# Antibody Fv designs against a Sphingobium DUF1488 protein

The target is a DUF1488 domain-containing protein from Sphingobium.

Target sequence: MVGNLEVRWDTADNMGWDLQIHVNDGQSLLLALIHRTLIEKAAPHVDGDTLAKATAIRDRVEAAIASAYENGRFASVYEAGSAFVMHRGLQITAADF

Starting Fv, with heavy (HC) and light (LC) chains each numbered sequentially: VH: QVQLVQSGSEVKKPGASVTVSCKASGYDFTFYYMHWVRQAPGQGLEWIGWIDPDDGDTNYGQKFEDRVSMTRETSISTAYMELRSLRSDDTAVYYCLTYQYTFNGSYSYWGQGTLVTVSS VL: DIQMTQSPSTLSASVGDRVTITCRASQTIDNFLAWYQQKPGKAPNILIYKASRLVNGVPARFSGGGSGTEFTLTISGLQPDDFATYYCQQSYSDSMTFGQGTKVEIK

Modelled complex:
């Protein structure tokens, strides 16, 4: 855990273009979407898919998630097919790595 | 609600260039990749490439790598696809699209399409 | 680029039929395979991602299967709304390619 954040690696899922991970801040679940290119640039020599790469650099991924959270970089994540039911996403950038 | 609104149709001559724009609204533009796909009349779908709107990084299909440029302007939530050295077989409807994966599943949102006609 | 080959190119079927469309990849793509439906005059919509995961709101009569190089889309109990063209797409490589399409027509 970094700060008050729980990064739920058991929810980590490779979606092809990004890696999805659920994050619990003690009050709500947030959706971290980490663009594939960020993981590939951070782990260029790790074999495997995006999930395998992210797992190999797990501490850096968690620090990047914490950085985005601490800097208040939230996105609105709507339920599929809905404009009105919304959750918080974390906008993770290259600067967070 | 998520919307992708594309620029209007274009008629070009062989050798020219075209730029199609795609203005996004209803979501945080930099959170999801933007893809470009085309469909020639009576033909199937052809993936052109994607752009990561956050940092501007791109990936192009091998067929297009030497002729395509994808950019974006984050301040107006707009993506751009430029195709250069046009030829008649570039005549197609060009789509922008985004895939949005959420807690409850996934969905795709497509622009309305932009017809680009290349004729002499 | 990874080539995606669909079969059949065209399929004639009746309401209530079970239909199966096959997609073959030129190399392994694990399960990074999506299926799309396109109706005339409209943009495509995704039906299935990760080979077998049904998109929210897509009817349960649609199912996906396979992994590696061989994949299927199955429609159990074809409905009038299902007459459309279907495409597979791989997202395993950086060059994300579509199959050539399968048109499902009313018999």
């Amino acid at each position: 855990m970094v700060g008050n954040l729980e990064v739920r690696w058991d929810t980590a899922d490779n979606m092809g273009w990004d890696l999805q991970i659920h994050v619990n801040d003690g009050q709500s679940l947030l959706l971290a979407l980490i663009h594939r290119t960020l993981i590939e640039k951070a782990a260029p020599h790790v074999d495997g898919d995006t999930l395998a790469k992210a797992t190999a650099i797990r501490d850096r991924v968690e620090a990047a998630i914490a950085s985005a959270y601490e800097n208040g970089r939230f996105a609105s994540v709507y339920e599929a097919g809905s404009a009105f039911v919304m959750h918080r996403g974390l906008q993770i950038t290259a600067a967070d790595f | 609600q998520v919307q992708l609104v594309q620029s209007g149709s274009e008629v070009k001559k062989p050798g020219a260039s075209v730029t199609v724009s795609c203005k996004a609204s209803g979501y945080d533009f930099t959170f999801y990749y933007m893809h470009w796909v085309r469909q020639a009349p009576g033909q199937g779908l052809e993936w052109i490439g994607w752009i990561d709107p956050d940092d501007g990084d791109t990936n192009y299909g091998q067929k297009f790598e030497d002729r395509v440029s994808m950019t974006r302007e984050t301040s107006i939530s707009t993506a751009y696809m430029e195709l250069r050295s046009l030829r008649s077989d570039d005549t197609a409807v060009y789509y922008c699209l985004t895939y949005q994966y959420t807690f409850n599943g996934s969905y795709s949102y497509w622009g309305q399409g932009t017809l680009v006609t290349v004729s002499s | 680029d990874i080539q995606m080959t669909q079969s059949p190119s065209t399929l004639s079927a009746s309401v209530g039929d079970r239909v199966t469309i096959t997609c073959r990849a030129s190399q392994t793509i694990d399960n990074f395979l999506a299926w799309y439906q396109q109706k005339p005059g409209k943009a495509p919509n995704i039906l299935i991602y990760k080979a077998s995961r049904l998109v929210n709101g897509v009817p349960a009569r649609f199912s996906g299967g396979g992994s590696g190089t061989e994949f299927t889309l199955t429609i159990s109990g074809l409905q009038p709304d299902d007459f459309a063209t279907y495409y597979c797409q791989q997202s395993y490589s950086d060059s994300m390619t579509f199959g050539q399409g399968t048109k499902v027509e009313i018999k």

All structures are computed models of the complex, and all binding outcomes are predicted from them rather than measured.

## Design 1: HC F31Y

F31Y adds a hydroxyl to HC Phe31, a CDR-H1 ring nestled among target Leu33, Ala75, Val77, Gly89, Leu90 and Gln91. According to the prediction, the change makes the binder far worse at holding the target. No reliable pose emerges. A polar group may be hard to accommodate in this largely nonpolar patch, at least in the starting Fv, which remains the baseline.

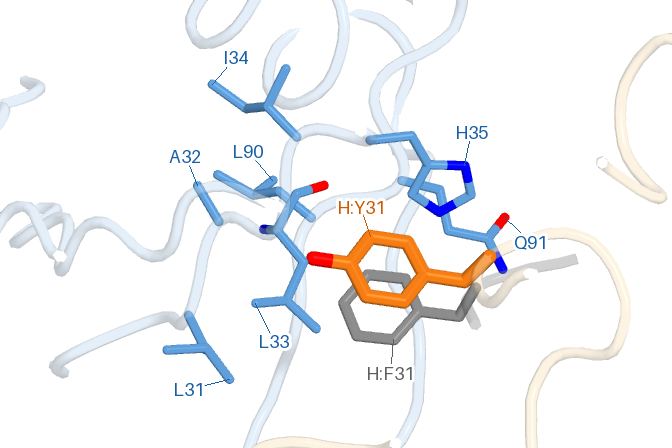
HC F31Y overlaid on the baseline pose near target Leu33, Leu90 and Gln91, with the old side chain gray, the new one orange and target residues blue. The close-ups each come from a single predicted structure, whose polar contacts are dashed; a bond that most other predictions lack is treated as absent in the text.

## Design 2: LC Y49I and LC Y92N

LC Tyr49, in the framework, lies against target Met15, while LC Tyr92 in CDR-L3 grazes target Arg36. Introduced into the baseline, Y49I and Y92N produce a large predicted loss in binding and are dropped. The model cannot place this variant with confidence. Isoleucine may cover the methionine less well than a flat ring, though either change could be responsible.

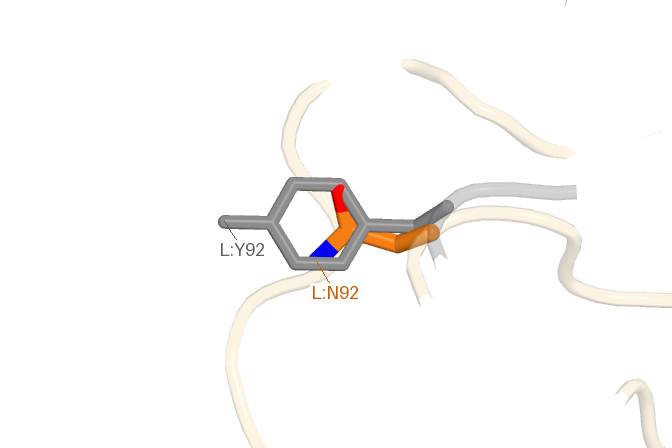
LC Y92N overlaid on the baseline pose, with no target residue near enough to draw.

## Design 3: HC D28K and LC S91A

HC Asp28 in CDR-H1 touches target Ala75, and LC Ser91 in CDR-L3 touches target Trp17. If you make D28K and S91A in this binder, predicted binding falls sharply, so the baseline stands. The new contacts are uncertain. One change reverses a charge and the other removes a hydroxyl beside the tryptophan, and their effects cannot be separated.

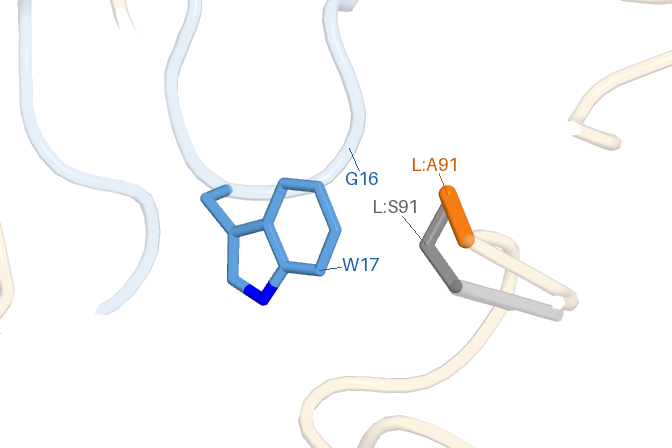
LC S91A overlaid on the baseline pose beside target Gly16 and Trp17.

## Design 4: HC F103M and HC Y107L

In CDR-H3, HC Phe103 rests against target His22, Leu29, Leu30, Leu31 and His87, and HC Tyr107 meets target Ala80. In the variant with F103M and Y107L, modeled recognition of the target is far poorer than in the baseline, and neither change is kept. No dependable pose results. Both replacements are hydrophobic, which suggests that ring shape matters at one or both sites.

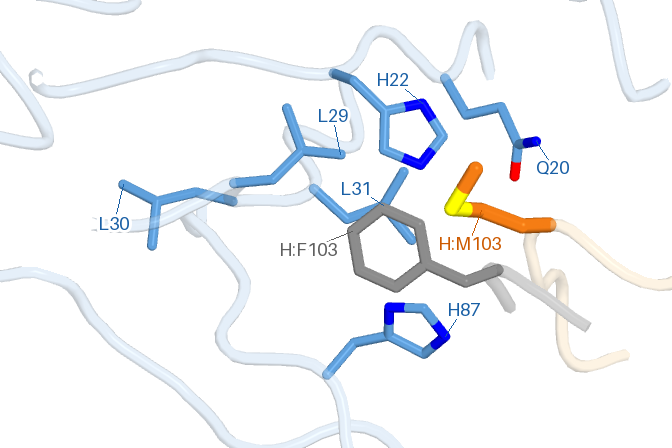
HC F103M with target His22, Leu29, Leu30, Leu31 and His87.

## Design 5: HC D28N and HC S106T

D28N neutralizes HC Asp28 beside target Ala75, while S106T adds a methyl to HC Ser106, a CDR-H3 residue without lasting target contact. The prediction is that the pair leaves the binder much worse at holding the target, so it is discarded. The binding geometry is unresolved. The lost charge could matter, or the branched threonine could disturb the loop.

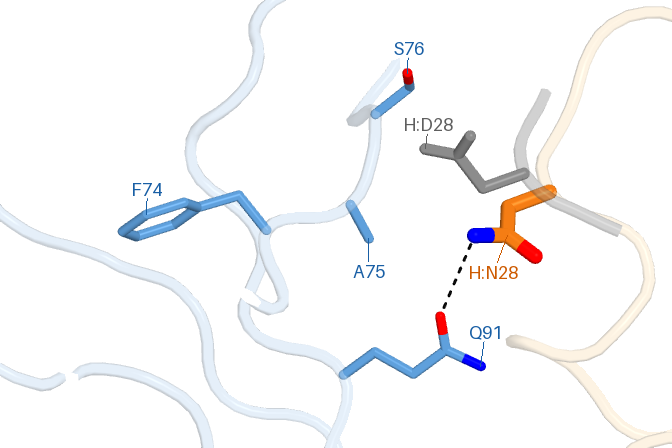
HC D28N with target Phe74, Ala75, Ser76 and Gln91.

## Design 6: HC D28E and HC S106F

D28E lengthens the HC Asp28 side chain next to target Ala75, and S106F puts a ring on the noncontacting HC Ser106. Added to the baseline, they produce a steep loss in computed binding and are set aside. Again the pose is unreliable. Keeping the negative charge is not enough in this pair; the extra reach or the bulk in CDR-H3 may be the obstacle.

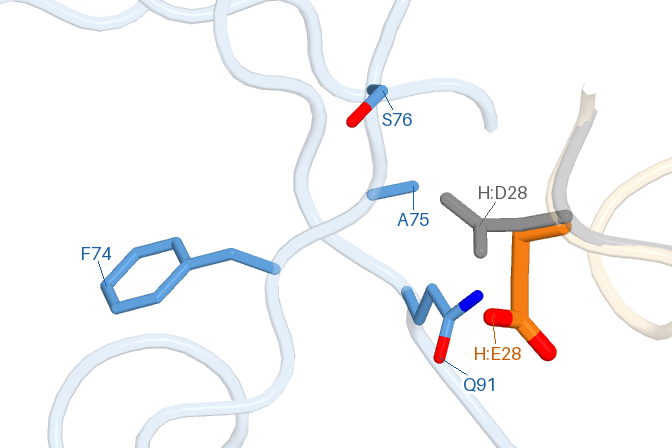
HC D28E overlaid on the baseline pose near target Phe74, Ala75 and Ser76.

## Design 7: HC Y33H and HC D52Q

HC Tyr33 in CDR-H1 touches target Trp17 and His35 and hydrogen-bonds to the tryptophan's backbone. HC Asp52 in CDR-H2 touches and hydrogen-bonds to target His35. If you make Y33H and D52Q, predicted binding goes up, and this design becomes the baseline.

HC His33 keeps both neighbors and now supplies the hydrogen bond to target His35, while HC Gln52 only brushes target Gln91. The backbone bond is gone, as is the contact of HC Asn104 with target Glu79. The smaller ring may let this region seat more comfortably while replacing the aspartate's bond, but the gain belongs to the pair.

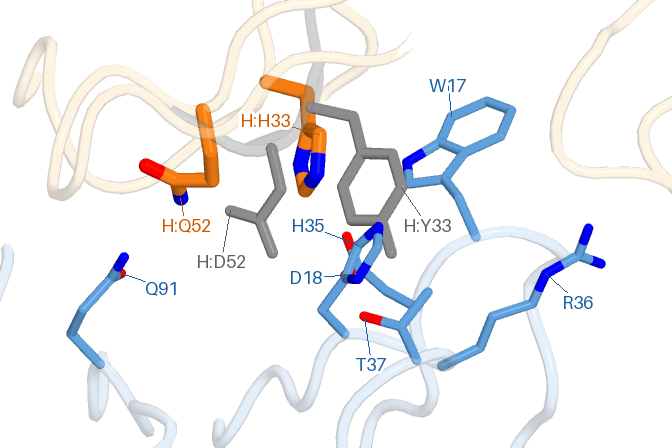
HC Y33H and HC D52Q with target Trp17, Asp18, His35 and Gln91.

## Design 8: HC Y99L

Y99L replaces HC Tyr99, a CDR-H3 ring that leans on target Trp17. In this variant, predicted recognition is about equal to that of the baseline, which is retained. HC Leu99 makes no persistent target contact, while HC Asn104 regains target Glu79. The tyrosine seems dispensable, perhaps because other binder residues still surround the tryptophan.

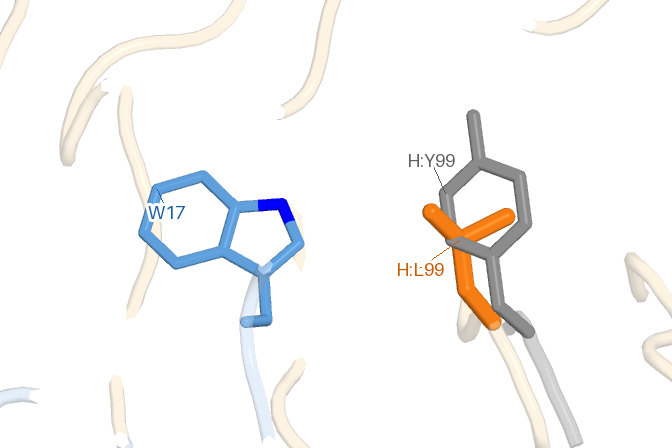
HC Y99L beside target Trp17.

## Design 9: HC F31G and HC Y101F

F31G strips the HC Phe31 side chain from the patch around target Leu33, Val77 and Leu90. Y101F removes the hydroxyl of HC Tyr101, which touches target Met15 and Trp17 from CDR-H3. According to the prediction, the binder becomes far worse at holding the target, and both changes are dropped. No trustworthy pose remains. Uncovering the nonpolar patch and loosening CDR-H1 is a plausible cause, although the hydroxyl may also count.

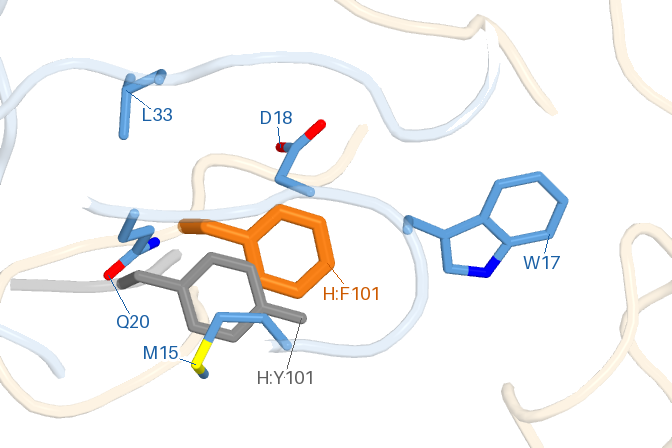
HC Y101F with target Met15, Trp17, Gln20 and Leu33.

## Design 10: HC F31L and HC H33S

HC Phe31 covers that same patch, and HC His33 touches target Trp17 and hydrogen-bonds to target His35. Introduced into the baseline, F31L and H33S produce a large loss in modeled binding and are not kept. The contacts cannot be read with confidence. Leucine offers less surface than phenylalanine, and serine is probably too short to stand in for histidine.

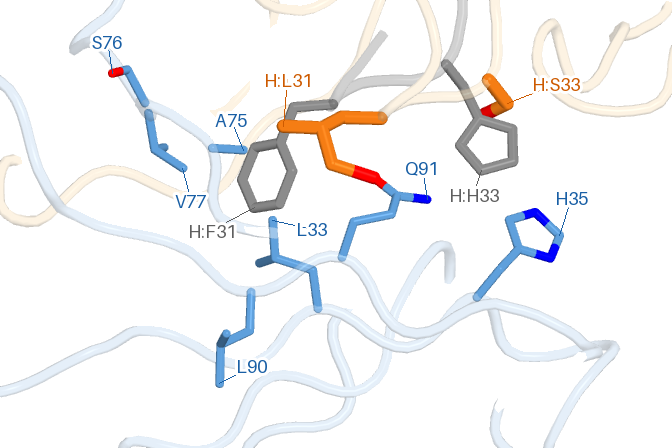
HC F31L and HC H33S with target Leu33, His35, Val77 and Leu90.

## Design 11: HC D28H and HC F103Y

HC Asp28 adjoins target Ala75, and HC Phe103 lies along target Leu29 to Leu31, His22 and His87. If you make D28H and F103Y, expected binding drops a long way, so the baseline holds. HC His28 still meets target Ala75. HC Tyr103 gains a hydrogen bond to the backbone of target Leu29 but loses target Leu30 and Leu31. Satisfying the hydroxyl may draw the ring off the leucines, though losing the aspartate could contribute too.

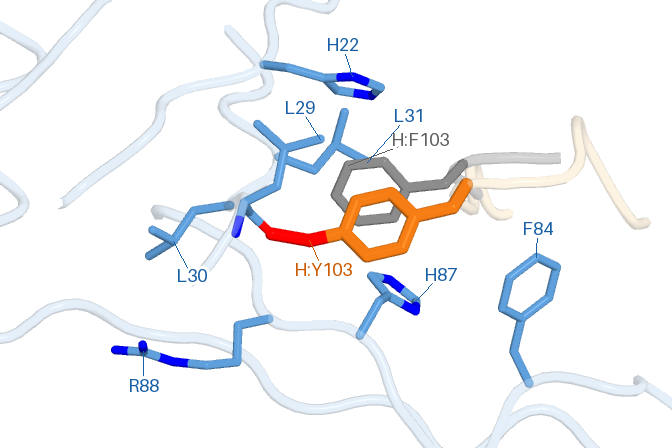
HC F103Y with target His22, Leu29, Leu30, Leu31 and His87.

## Design 12: HC D54Y

HC Asp54 in CDR-H2 sits against target Gln91. In the D54Y variant, predicted recognition improves over the baseline, and the change is carried forward. HC Tyr54 spans target Gln91 and Thr93. Elsewhere, HC Asn104 recovers target Glu79, while HC His33 and Tyr101 stop resting on target Trp17. A broad, uncharged ring probably covers this neutral polar surface better than a short carboxylate does.

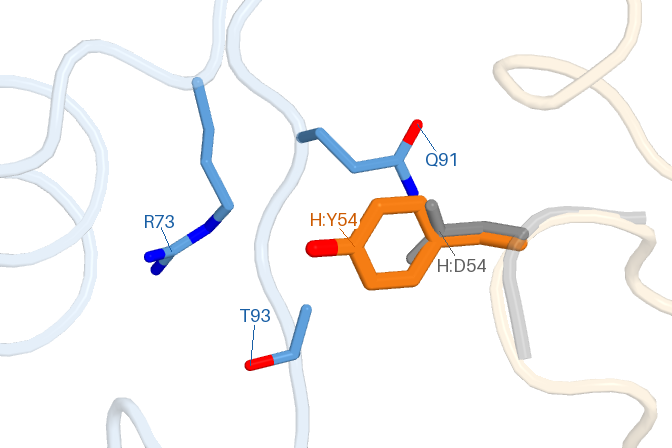
HC D54Y with target Arg73, Gln91 and Thr93.

## Design 13: HC Y54T and LC Y92F

HC Tyr54 covers target Gln91 and Thr93, and LC Tyr92 now hydrogen-bonds through its backbone to target Arg36. By the prediction, Y54T and Y92F make the binder worse at holding the target, so both tyrosines stay. LC Phe92 preserves the backbone bond, but HC Thr54 reaches only target Gln91. Lost coverage of target Thr93 is the likelier explanation, in line with the previous design.

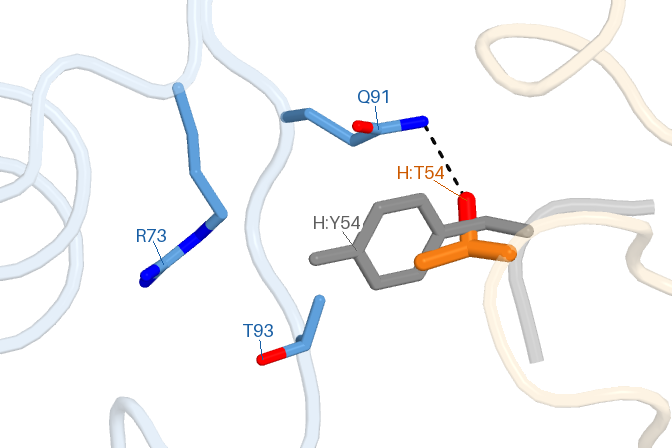
HC Y54T with target Arg73, Gln91 and Thr93.

## Design 14: HC S106M and LC F32L

HC Ser106 has no stable target partner, while LC Phe32 in CDR-L1 lies over target Asn14, Met15 and Gly16. Together, S106M and F32L produce a gain in predicted binding and give a new baseline.

HC Met106 also stays clear of the target, and LC Leu32 keeps only target Asn14 and Met15, so local contacts do not explain the gain. Farther away, HC His33 regains target Trp17 and hydrogen-bonds to target Asp18. HC Thr102 forms a hydrogen bond to target Glu79, while HC Asn104 loses one to the backbone of target Ala80. Either change may help by letting the loops settle differently.

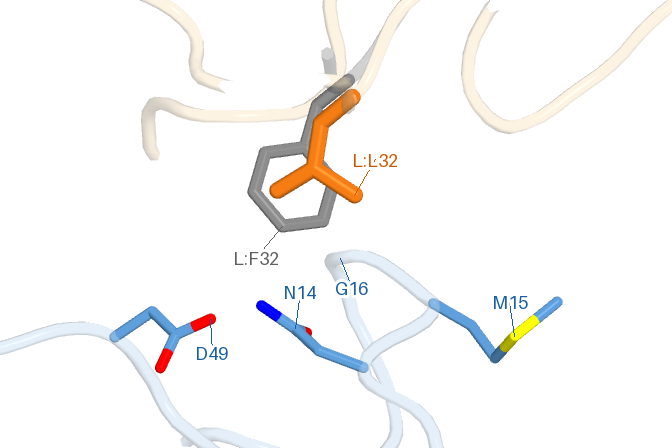
LC F32L with target Asn14, Met15, Gly16 and Asp49.

## Design 15: HC G105Y

HC Gly105 in CDR-H3 makes no sustained contact with the target. If you make G105Y, computed binding stays roughly put, and the baseline keeps its glycine. HC Tyr105 leans on target Glu79, but the backbone of HC Phe103 loses its hydrogen bond to that glutamate. The added packing and the lost bond may cancel out.

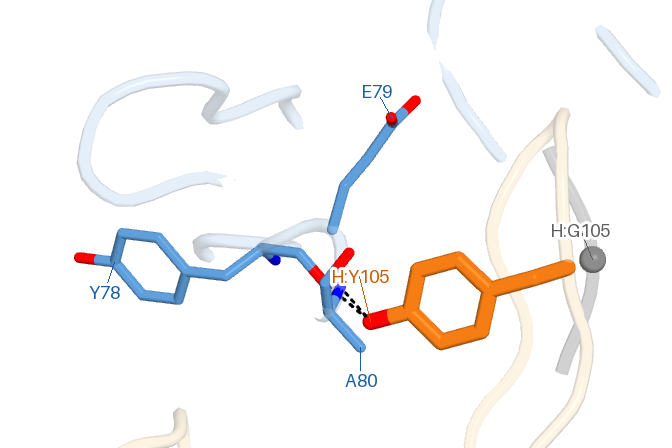
HC G105Y with target Tyr78, Glu79 and Ala80.

## Design 16: HC F31Y

In the current baseline, HC Phe31 still sits among target Leu33, Ala75, Val77, Gly89, Leu90 and Gln91. In the F31Y variant, modeled recognition roughly matches the baseline, and phenylalanine is retained. HC Tyr31 keeps all those neighbors and hydrogen-bonds to the backbone of target Leu31, which may just repay the cost of burying a hydroxyl. The same change fares far worse in Design 1, so its effect appears to depend on the rest of the binder.

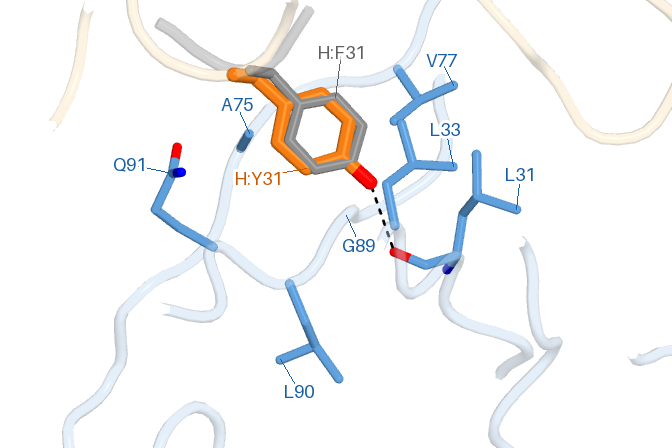
HC F31Y with target Leu31, Leu33, Val77 and Leu90.

## Design 17: HC D28I and LC L32Y

HC Asp28 touches target Ala75 and now hydrogen-bonds to the backbone of target Ser76, while LC Leu32 meets target Asn14 and Met15. Introduced into the baseline, D28I and L32Y produce a predicted loss in binding and are dropped.

HC Ile28 touches target Ala75 and Ser76 without the hydrogen bond. LC Tyr32 extends to target Gly16 and Asp49 and hydrogen-bonds to target Asn14 and Asp49. HC Tyr54 picks up target Arg73, and LC Lys50 leaves target Met15. The added contacts may not offset the aspartate's lost bond, or a ring at LC 32 may hinder the seating that leucine allows.

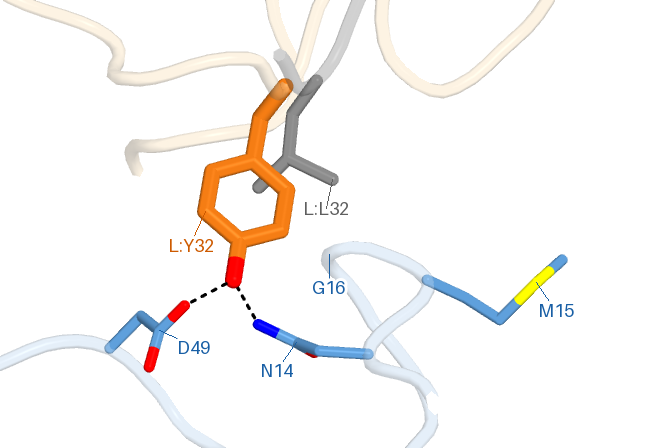
LC L32Y with target Asn14, Met15, Gly16 and Asp49.

## Final design

The best overall is Design 14, predicted to bind far better than the starting Fv. It carries HC Y33H, D52Q, D54Y and S106M, plus LC F32L.

Final sequence: VH: QVQLVQSGSEVKKPGASVTVSCKASGYDFTFYHMHWVRQAPGQGLEWIGWIQPYDGDTNYGQKFEDRVSMTRETSISTAYMELRSLRSDDTAVYYCLTYQYTFNGMYSYWGQGTLVTVSS VL: DIQMTQSPSTLSASVGDRVTITCRASQTIDNLLAWYQQKPGKAPNILIYKASRLVNGVPARFSGGGSGTEFTLTISGLQPDDFATYYCQQSYSDSMTFGQGTKVEIK

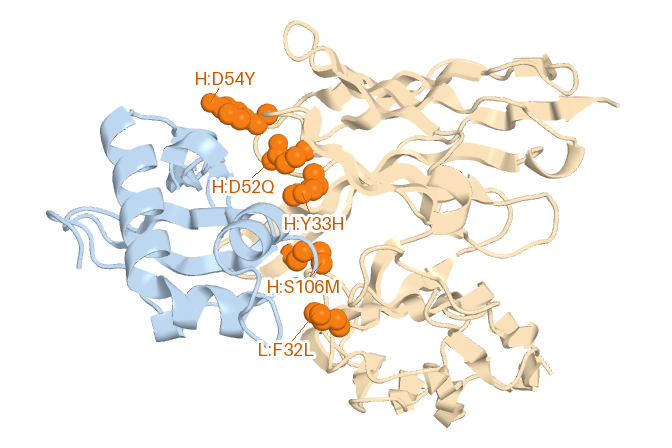
The whole final complex, with the target pale blue, the binder pale orange and side chains that differ from the start as orange spheres.

## What this target wants from a binder

The predictions favor aromatic rings on the target's nonpolar strand surfaces: HC Phe31 around target Leu33, Val77 and Leu90, and HC Phe103 along target Leu29 to Leu31. They also favor tyrosine at HC 54 over target Gln91 and Thr93, the only gain traced to a single change.

Near target Trp17 and His35, the models prefer a compact hydrogen-bonding ring, HC His33, paired with neutral HC Gln52. The aliphatic LC Leu32 and HC Met106 are likewise supported only as a pair. HC Tyr101 covers target Met15 and Trp17, and salt bridges, never varied here, join LC Lys50 and Arg53 to target Asp13 and LC Asp94 to target Arg36.

The predictions argue against shrinking HC Phe31 or replacing HC Phe103 or Asp28, although every such design also carries a second change. HC 99 tolerates leucine and HC 105 tyrosine without benefit, and tyrosine at HC 31 is neutral at best. An extra contact or hydrogen bond is not enough to expect tighter binding, especially when it displaces an existing one.